User: The target is a type II toxin-antitoxin system RelE/ParE family toxin from Xanthomonadaceae.

Target sequence: MTLQLARRALELGELPAMGKRLERYRPADVRELLERPYRLIYRVTQTQVEILTVLHYRQLMPADLADLHD

Starting minibinder: QREPSKVIVDLLRLLVRLERESPSPERKEAFVRFIERKVERYGGKYTVFNLKDPNIPEKILLAIIRNLARFFLRQ

Here is the predicted structure of the unmutated complex.
């Protein structure tokens, strides 16, 4: 479902808050776009979007934000 | 509406093939390295993007392509 994830991600520039916020990383605004079997993990600020990683939808989320990079 | 460039479309097609074909580890690594080199050459090393950037859709797509390629390599 690579194409469907890419299609949804095109909207991130206009709708950075479209993904579900992941509360475990507060105060950082880290969100996920779920398009099975993939989870696109990204971070939002007032001015920027950062693409962090892609995980399988069954993968356990790392406890530390620093472990999301790669 | 903005459309992805031909390079981005071609890279997405390669990712779909990688996803579907589940090649041997050696072939997977070669596909992933090829994708990463193309993304980098096209200007896609960056992972942080300004929301005011008019080219943000293409830049985000390139970052996603690289992350998906790396995801497949980890599998």
């Amino acid at each position: 479902m690579t194409l469907q994830l890419a299609r949804r991600a095109l909207e991130l520039g206009e709708l950075p808050a479209m993904g579900k916020r992941l509360e475990r990383y507060r105060p950082a605004d880290v969100r996920e776009l779920l398009e099975r079997p993939y989870r696109l993990i990204y971070r939002v600020t007032q001015t920027q979007v950062e693409i962090l990683t892609v995980l399988h939808y069954r993968q356990l989320m790392p406890a530390d934000l620093a472990d999301l990079h790669d | 509406q903005r459309e992805p460039s031909k390079v981005i479309v071609d890279l997405l097609r390669l990712l779909v093939r990688l996803e579907r074909e589940s090649p041997s580890p050696e072939r997977k690594e070669a596909f992933v390295r090829f994708i990463e080199r193309k993304v980098e050459r096209y200007g896609g090393k960056y992972t942080v993007f300004n929301l005011k950037d008019p080219n943000i859709p293409e830049k985000i797509l390139l970052a996603i392509i690289r992350n998906l390629a790396r995801f497949f390599l980890r599998q």

All structures, and every verdict on whether binding rises, falls or holds, are computed rather than measured.

What does N50D + P57G do to the binder?

Advisor: Computed binding goes up. Strand position 50 only grazes the target's Thr47 and Gln48, as Asn or Asp, and helix position 57 stays at the fringe of target Leu10. Binder Ile60 gains contact with target Ile51. Removing proline might let the third helix settle differently, but neither replacement can be credited alone. This candidate becomes the working design.

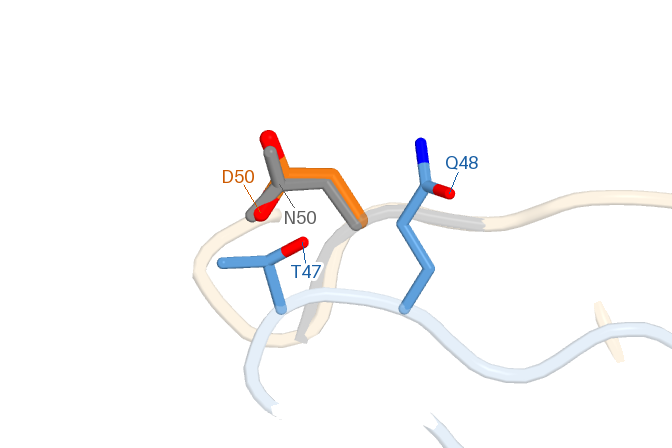
N50D beside target Thr47 and Gln48, with the old side chain gray, the new one orange and target residues blue. The close-ups each come from a single predicted structure, whose polar contacts are dashed; only those that persist from model to model count as bonds in the text.

User: How does L15V + L51Q compare?

Advisor: It is a poorer predicted binder, so the working design stays. Val15 is too short to keep leucine's contact with target Thr2, and binder Glu19 loses its hydrogen bond to that residue. In the loop, Gln51 adds hydrogen bonds to the target backbone at Thr45 and Gln48 but gives up Gly13. The new bonds may not repay the lost nonpolar contact.

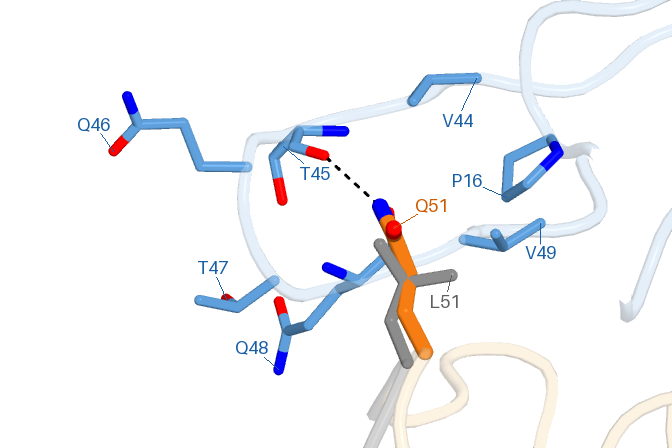
L51Q with target Pro16 and the stretch from Val44 to Val49.

User: And L15A + V48P?

Advisor: The pair is predicted to diminish binding and is dropped. Ala15 also leaves target Thr2. Pro48 still lies against target Gln48 and Glu50, but the backbone hydrogen bond between binder Thr47 and target Ile51 disappears. Proline suits strands poorly and may distort the pairing between the chains.

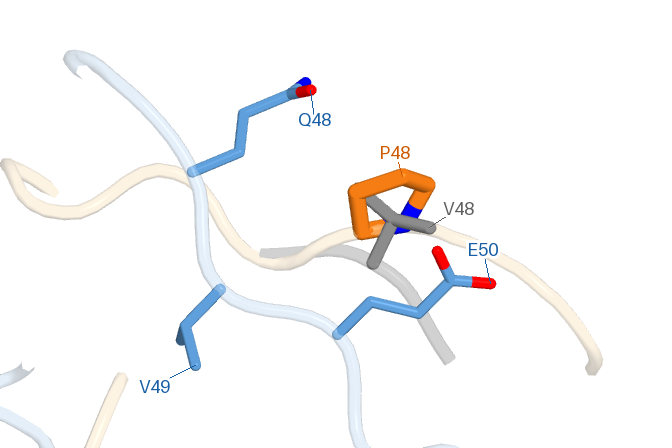
V48P with target Gln48, Val49 and Glu50.

User: What about L51I + L61Y?

Advisor: This candidate is expected to reduce affinity and is set aside. Binder Ile51 keeps the backbone bond to target Thr47 but loses Gly13 and Pro16, perhaps because it branches closer to the backbone than leucine does. Tyr61 meets the same target residues as Leu61, Ala6 and Leu10, so its extra bulk finds no new partner.

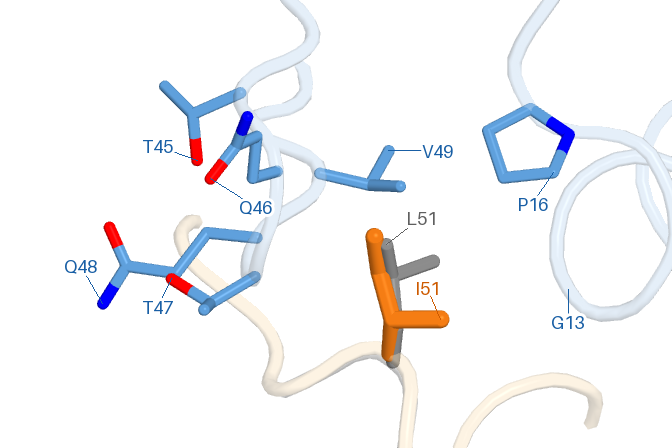
L51I with target Gly13, Pro16 and Thr45 through Val49.

User: How does E19V + N67R fare?

Advisor: Computed binding goes down, and neither replacement is kept. Arg67 forms a salt bridge with target Asp70 and hydrogen bonds to the target backbone at Ile51 and Leu52. Val19, however, cannot make glutamate's hydrogen bonds to target Thr2 and Tyr38, and it hardly reaches the ring. That loss plausibly outweighs what arginine adds.

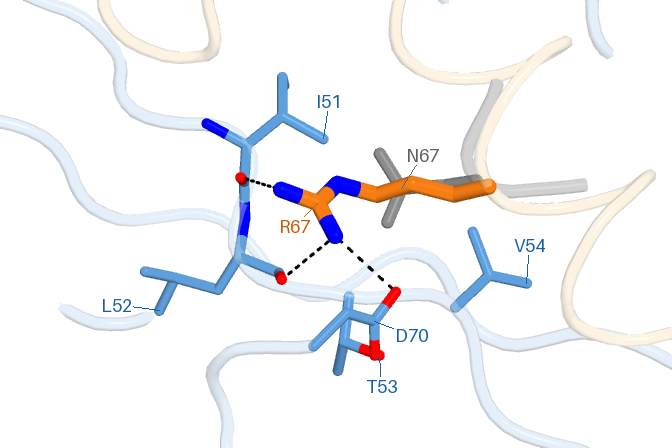
N67R with target Ile51 through Val54 and Asp70.

User: What happens with I64L?

Advisor: It is computed to be favorable and joins the working design. In the binder's third helix, Ile64 contacts target Ala9 and Leu40. Leu64 keeps Leu40 and trades Ala9 for Leu5 and Ala6, while binder Ile60 picks up Ala9. Both side chains are nonpolar and equal in size, so the gain probably reflects shape, perhaps helped by leucine's preference for helices.

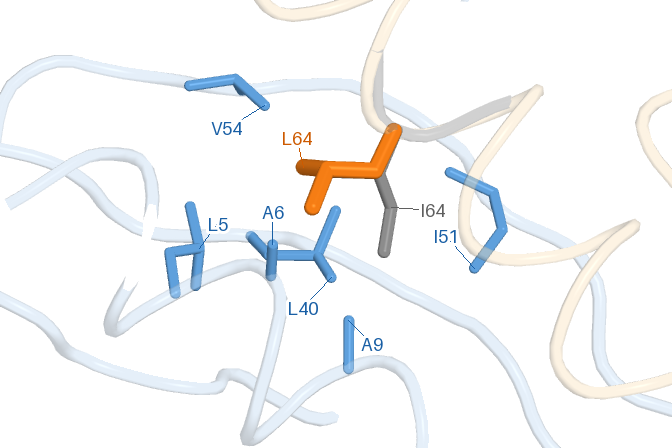
I64L among target Leu5, Ala6, Ala9, Leu40, Ile51 and Val54.

User: What is predicted for L15W + F49N?

Advisor: This is a far poorer predicted binder and is discarded. Trp15 keeps contact with target Thr2 and adds a hydrogen bond to it. Asn49 preserves the backbone pairing with target Val49 but loses phenylalanine's contact with target Ile51, which binder Ile60 also leaves. A polar group in this nonpolar patch could be costly, as could tryptophan's bulk in the first helix.

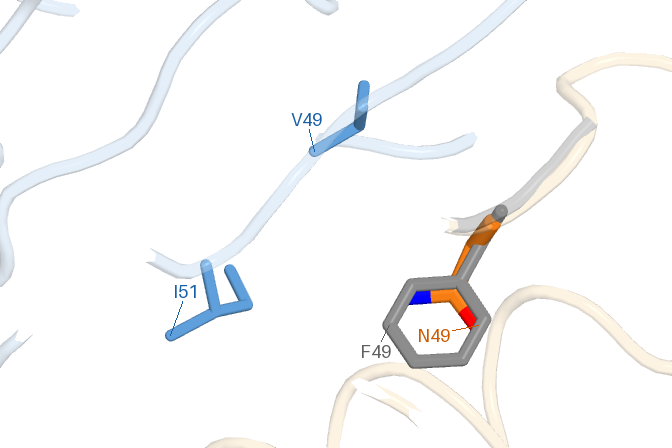
F49N beside target Val49 and Ile51.

User: And F49L + L51M?

Advisor: Predicted binding is about the same, so the working design stands. Leu49 also loses target Ile51 while keeping the backbone bond, which suggests that this ring contact is not essential. Met51 retains leucine's contacts and extends to target Gln46. Both positions stay nonpolar, which may be why the pair is tolerated.

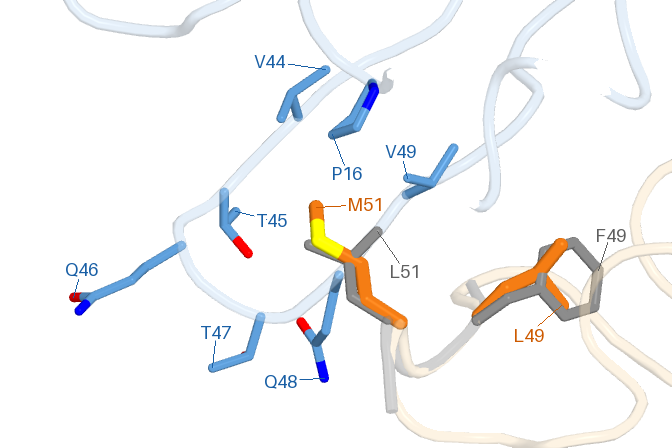
F49L + L51M with target Pro16 and Val44 through Val49.

User: What does Q1S + T47N do?

Advisor: It is predicted to boost binding, and both replacements are carried forward. At the binder's N-terminus, Ser1 gives up glutamine's hydrogen bond to the backbone of target Leu10. Asn47 makes the same backbone bond to target Ile51 that threonine does. These contacts do not explain the gain.

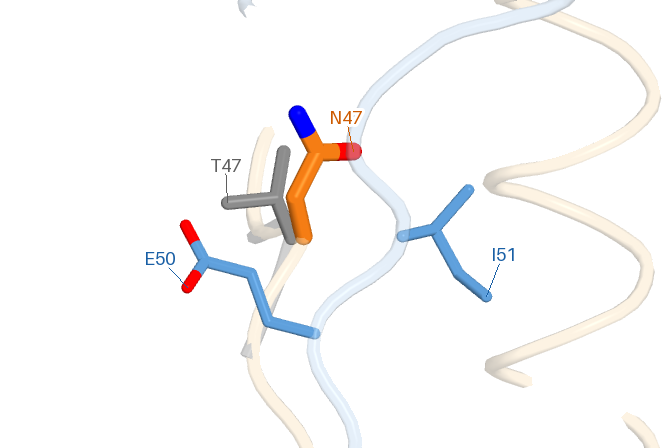
T47N beside target Glu50 and Ile51.

User: How about L61Q?

Advisor: It is computed to be unfavorable and is not adopted. Leu61 rests on target Ala6 and Leu10; Gln61 keeps Leu10 and hydrogen bonds to the Ala6 backbone. The binder's N-terminus gains salt bridges to target Arg7 and Glu14, but binder Val16 loses target Thr2 and Leu3, and Glu19 loses its bond to Thr2. Glutamine may suit this nonpolar helix face less well and shift the neighboring contacts.

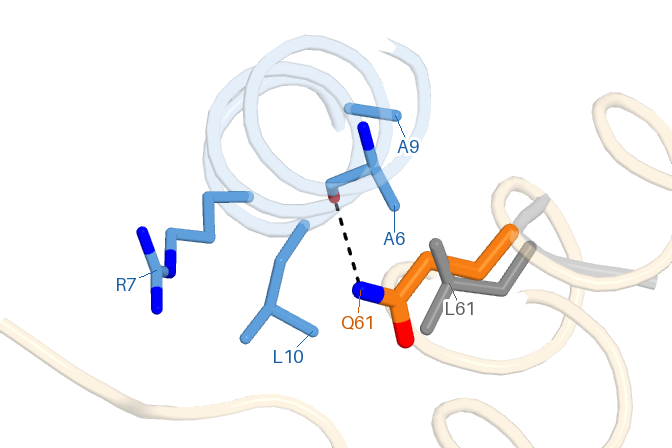
L61Q with target Ala6, Arg7, Ala9 and Leu10.

User: What comes of N47L + A63L?

Advisor: Computed binding falls sharply, and the candidate is rejected. Leu47 keeps the backbone bond to target Ile51, and Leu63 touches that residue just as alanine does. Farther along the helix, binder Phe71 loses target Val54. A larger residue at 63 might wedge the helix away, though the contacts do not show which replacement is responsible.

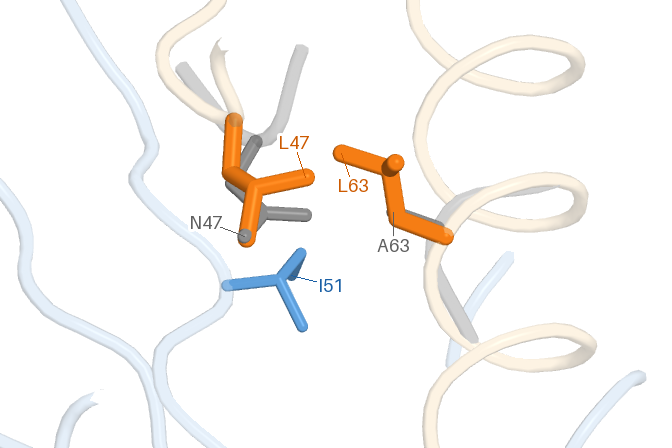
N47L + A63L around target Ile51.

User: And V48I + L61Q?

Advisor: The combination is expected to reduce affinity, leaving the working design as it is. Ile48 lies against target Gln48 and Glu50, like valine. Gln61 again bonds to the backbone of target Ala6, and binder Val16 and Glu19 suffer the same losses. Since L61Q is unfavorable alone, it could account for this result.

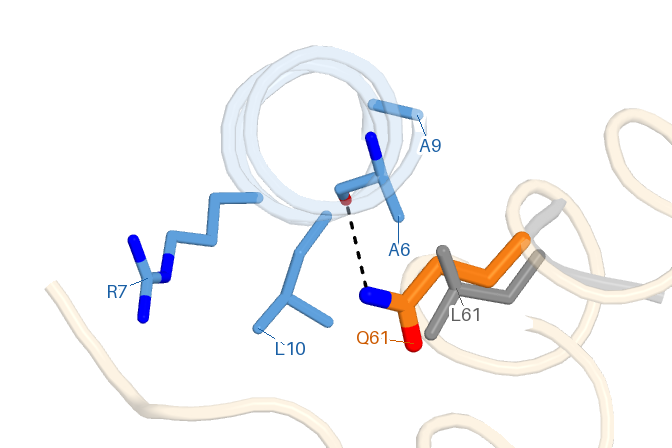
L61Q, in the V48I + L61Q candidate, near target Ala6, Arg7, Ala9 and Leu10.

User: What does F71Y change?

Advisor: Expected affinity is essentially unchanged, and Phe71 stays. Near the end of the third helix, either ring nestles against target Tyr38, Val54, Leu55 and His56. The added hydroxyl makes no hydrogen bond to the target, so the shared ring probably does the work.

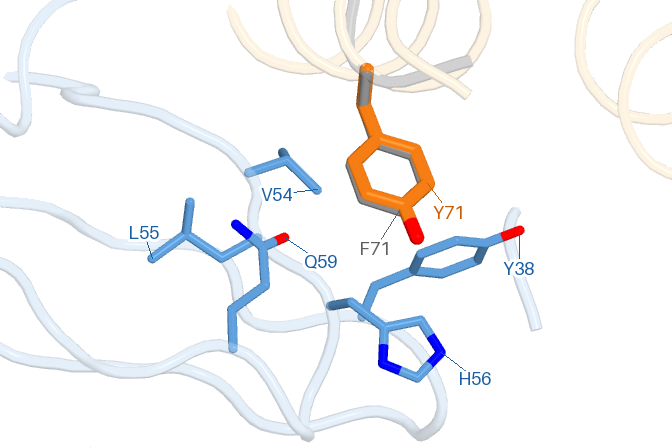
F71Y with target Tyr38, Val54, Leu55, His56 and Gln59.

User: How does F49V + L61Q do?

Advisor: It is a poorer predicted binder and is not kept. Val49 maintains the backbone pairing with target Val49, by now Phe49's only steady contact. Gln61 once more trades nonpolar contact with target Ala6 for a hydrogen bond, and binder Val16 loses target Thr2 and Leu3. The recurring pattern points to glutamine, leaving valine's own effect unclear.

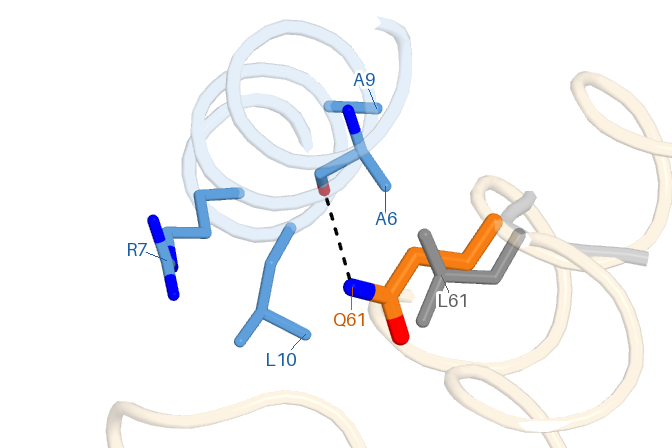
L61Q, in the F49V + L61Q candidate, near target Ala6, Arg7, Ala9 and Leu10.

User: What about I60Q?

Advisor: It is predicted to diminish binding greatly, so Ile60 remains. From the third helix, isoleucine spans target Ala9, Leu12 and Ile51, linking the target's helix and strand. Gln60 keeps only Leu12 of these and hydrogen bonds to the backbone of target Gly13. That bond seems a poor substitute for filling a nonpolar pocket.

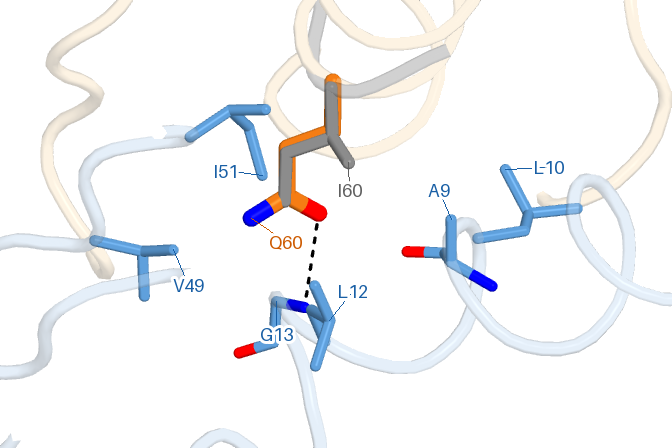
I60Q among target Ala9, Leu10, Leu12, Gly13, Val49 and Ile51.

User: And P23M + F31I?

Advisor: Computed binding holds about steady, and the pair is not taken up. Position 23 is in a binder loop and 31 in its second helix. Neither has a lasting target contact before or after, which fits the outcome, although binder Val16 loses target Thr2.

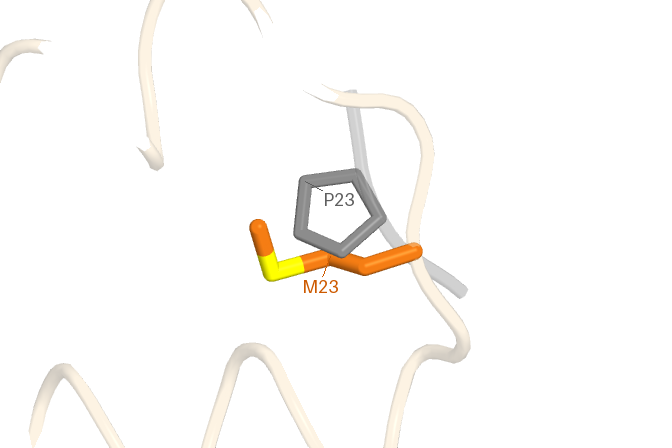
P23M, with no target residue close enough to be drawn.

User: What is the effect of L15R?

Advisor: It is computed to be strongly unfavorable and is dropped. Leu15 only brushes target Thr2 in the working design, and with arginine the complex cannot be placed reliably, so no new contacts can be described. Leucine may support the binder's own fold or position its first helix, a role that a long, charged side chain could disrupt.

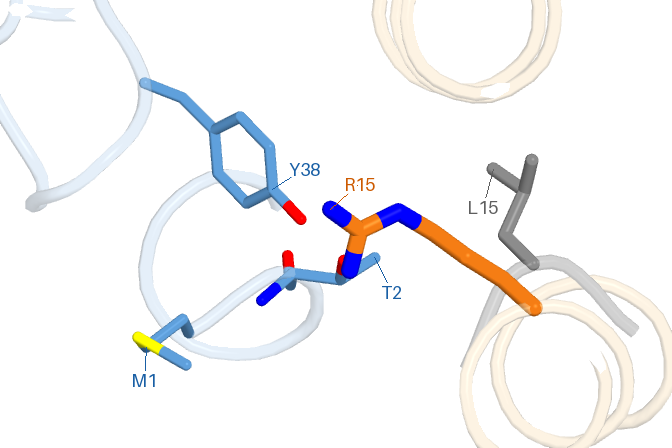
L15R laid onto the working design's pose, near target Met1, Thr2 and Tyr38.

User: How does I60M fare?

Advisor: Computed binding drops steeply, and Ile60 is retained. Met60 keeps target Leu12 and Ile51 and reaches Val49, but loses Ala9. Both methionine and glutamine abandon Ala9, which suggests that this pocket needs isoleucine's compact, branched shape as well as its nonpolar character.

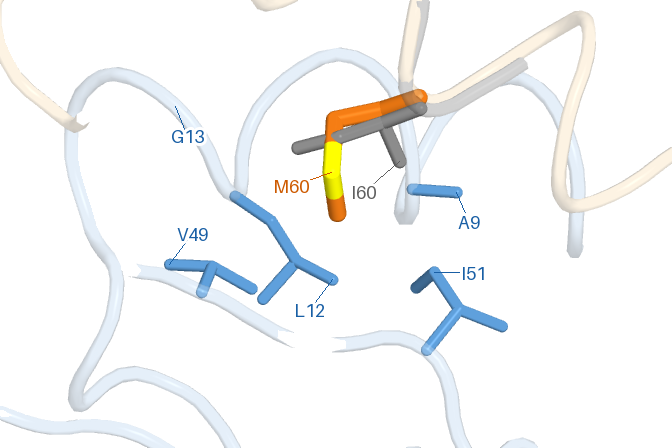
I60M among target Ala9, Leu12, Gly13, Val49 and Ile51.

User: Which design is best overall, and what does this target want?

Advisor: The working design with Q1S + T47N + N50D + P57G + I64L is a far better predicted binder than the start, with a confidently modelled interface.

Final sequence: SREPSKVIVDLLRLLVRLERESPSPERKEAFVRFIERKVERYGGKYNVFDLKDPNIGEKILLALIRNLARFFLRQ

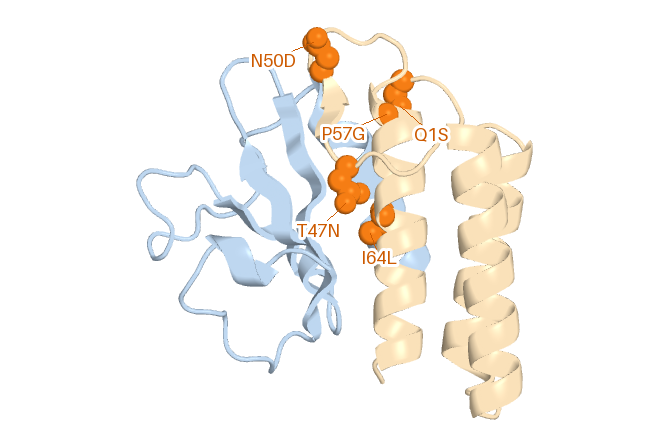
The whole final complex, with the target pale blue, the binder pale orange and side chains that differ from the start as orange spheres.

The predictions favor a nonpolar face on the binder's third helix. Ile60 fits between target Ala9, Leu12 and Ile51, Leu61 covers Ala6 and Leu10, and Leu64 meets Leu5, Ala6 and Leu40. Position 71 takes either Phe or Tyr against target Tyr38 and Val54 through His56.

They also favor keeping the backbone pairing from binder positions 47, 49 and 51 to target Ile51, Val49 and Thr47, with nonpolar side chains at 49 and 51. In the first helix, they support retaining Leu15, along with Glu19 for its hydrogen bonds to target Thr2 and Tyr38.

The clearest things to avoid are glutamine or methionine at 60, glutamine at 61 and arginine at 15. Proline at 48 and a bulkier residue at 63 are suspect only from paired replacements. Throughout, extra hydrogen bonds and salt bridges tend not to raise predicted binding when existing nonpolar contacts are lost.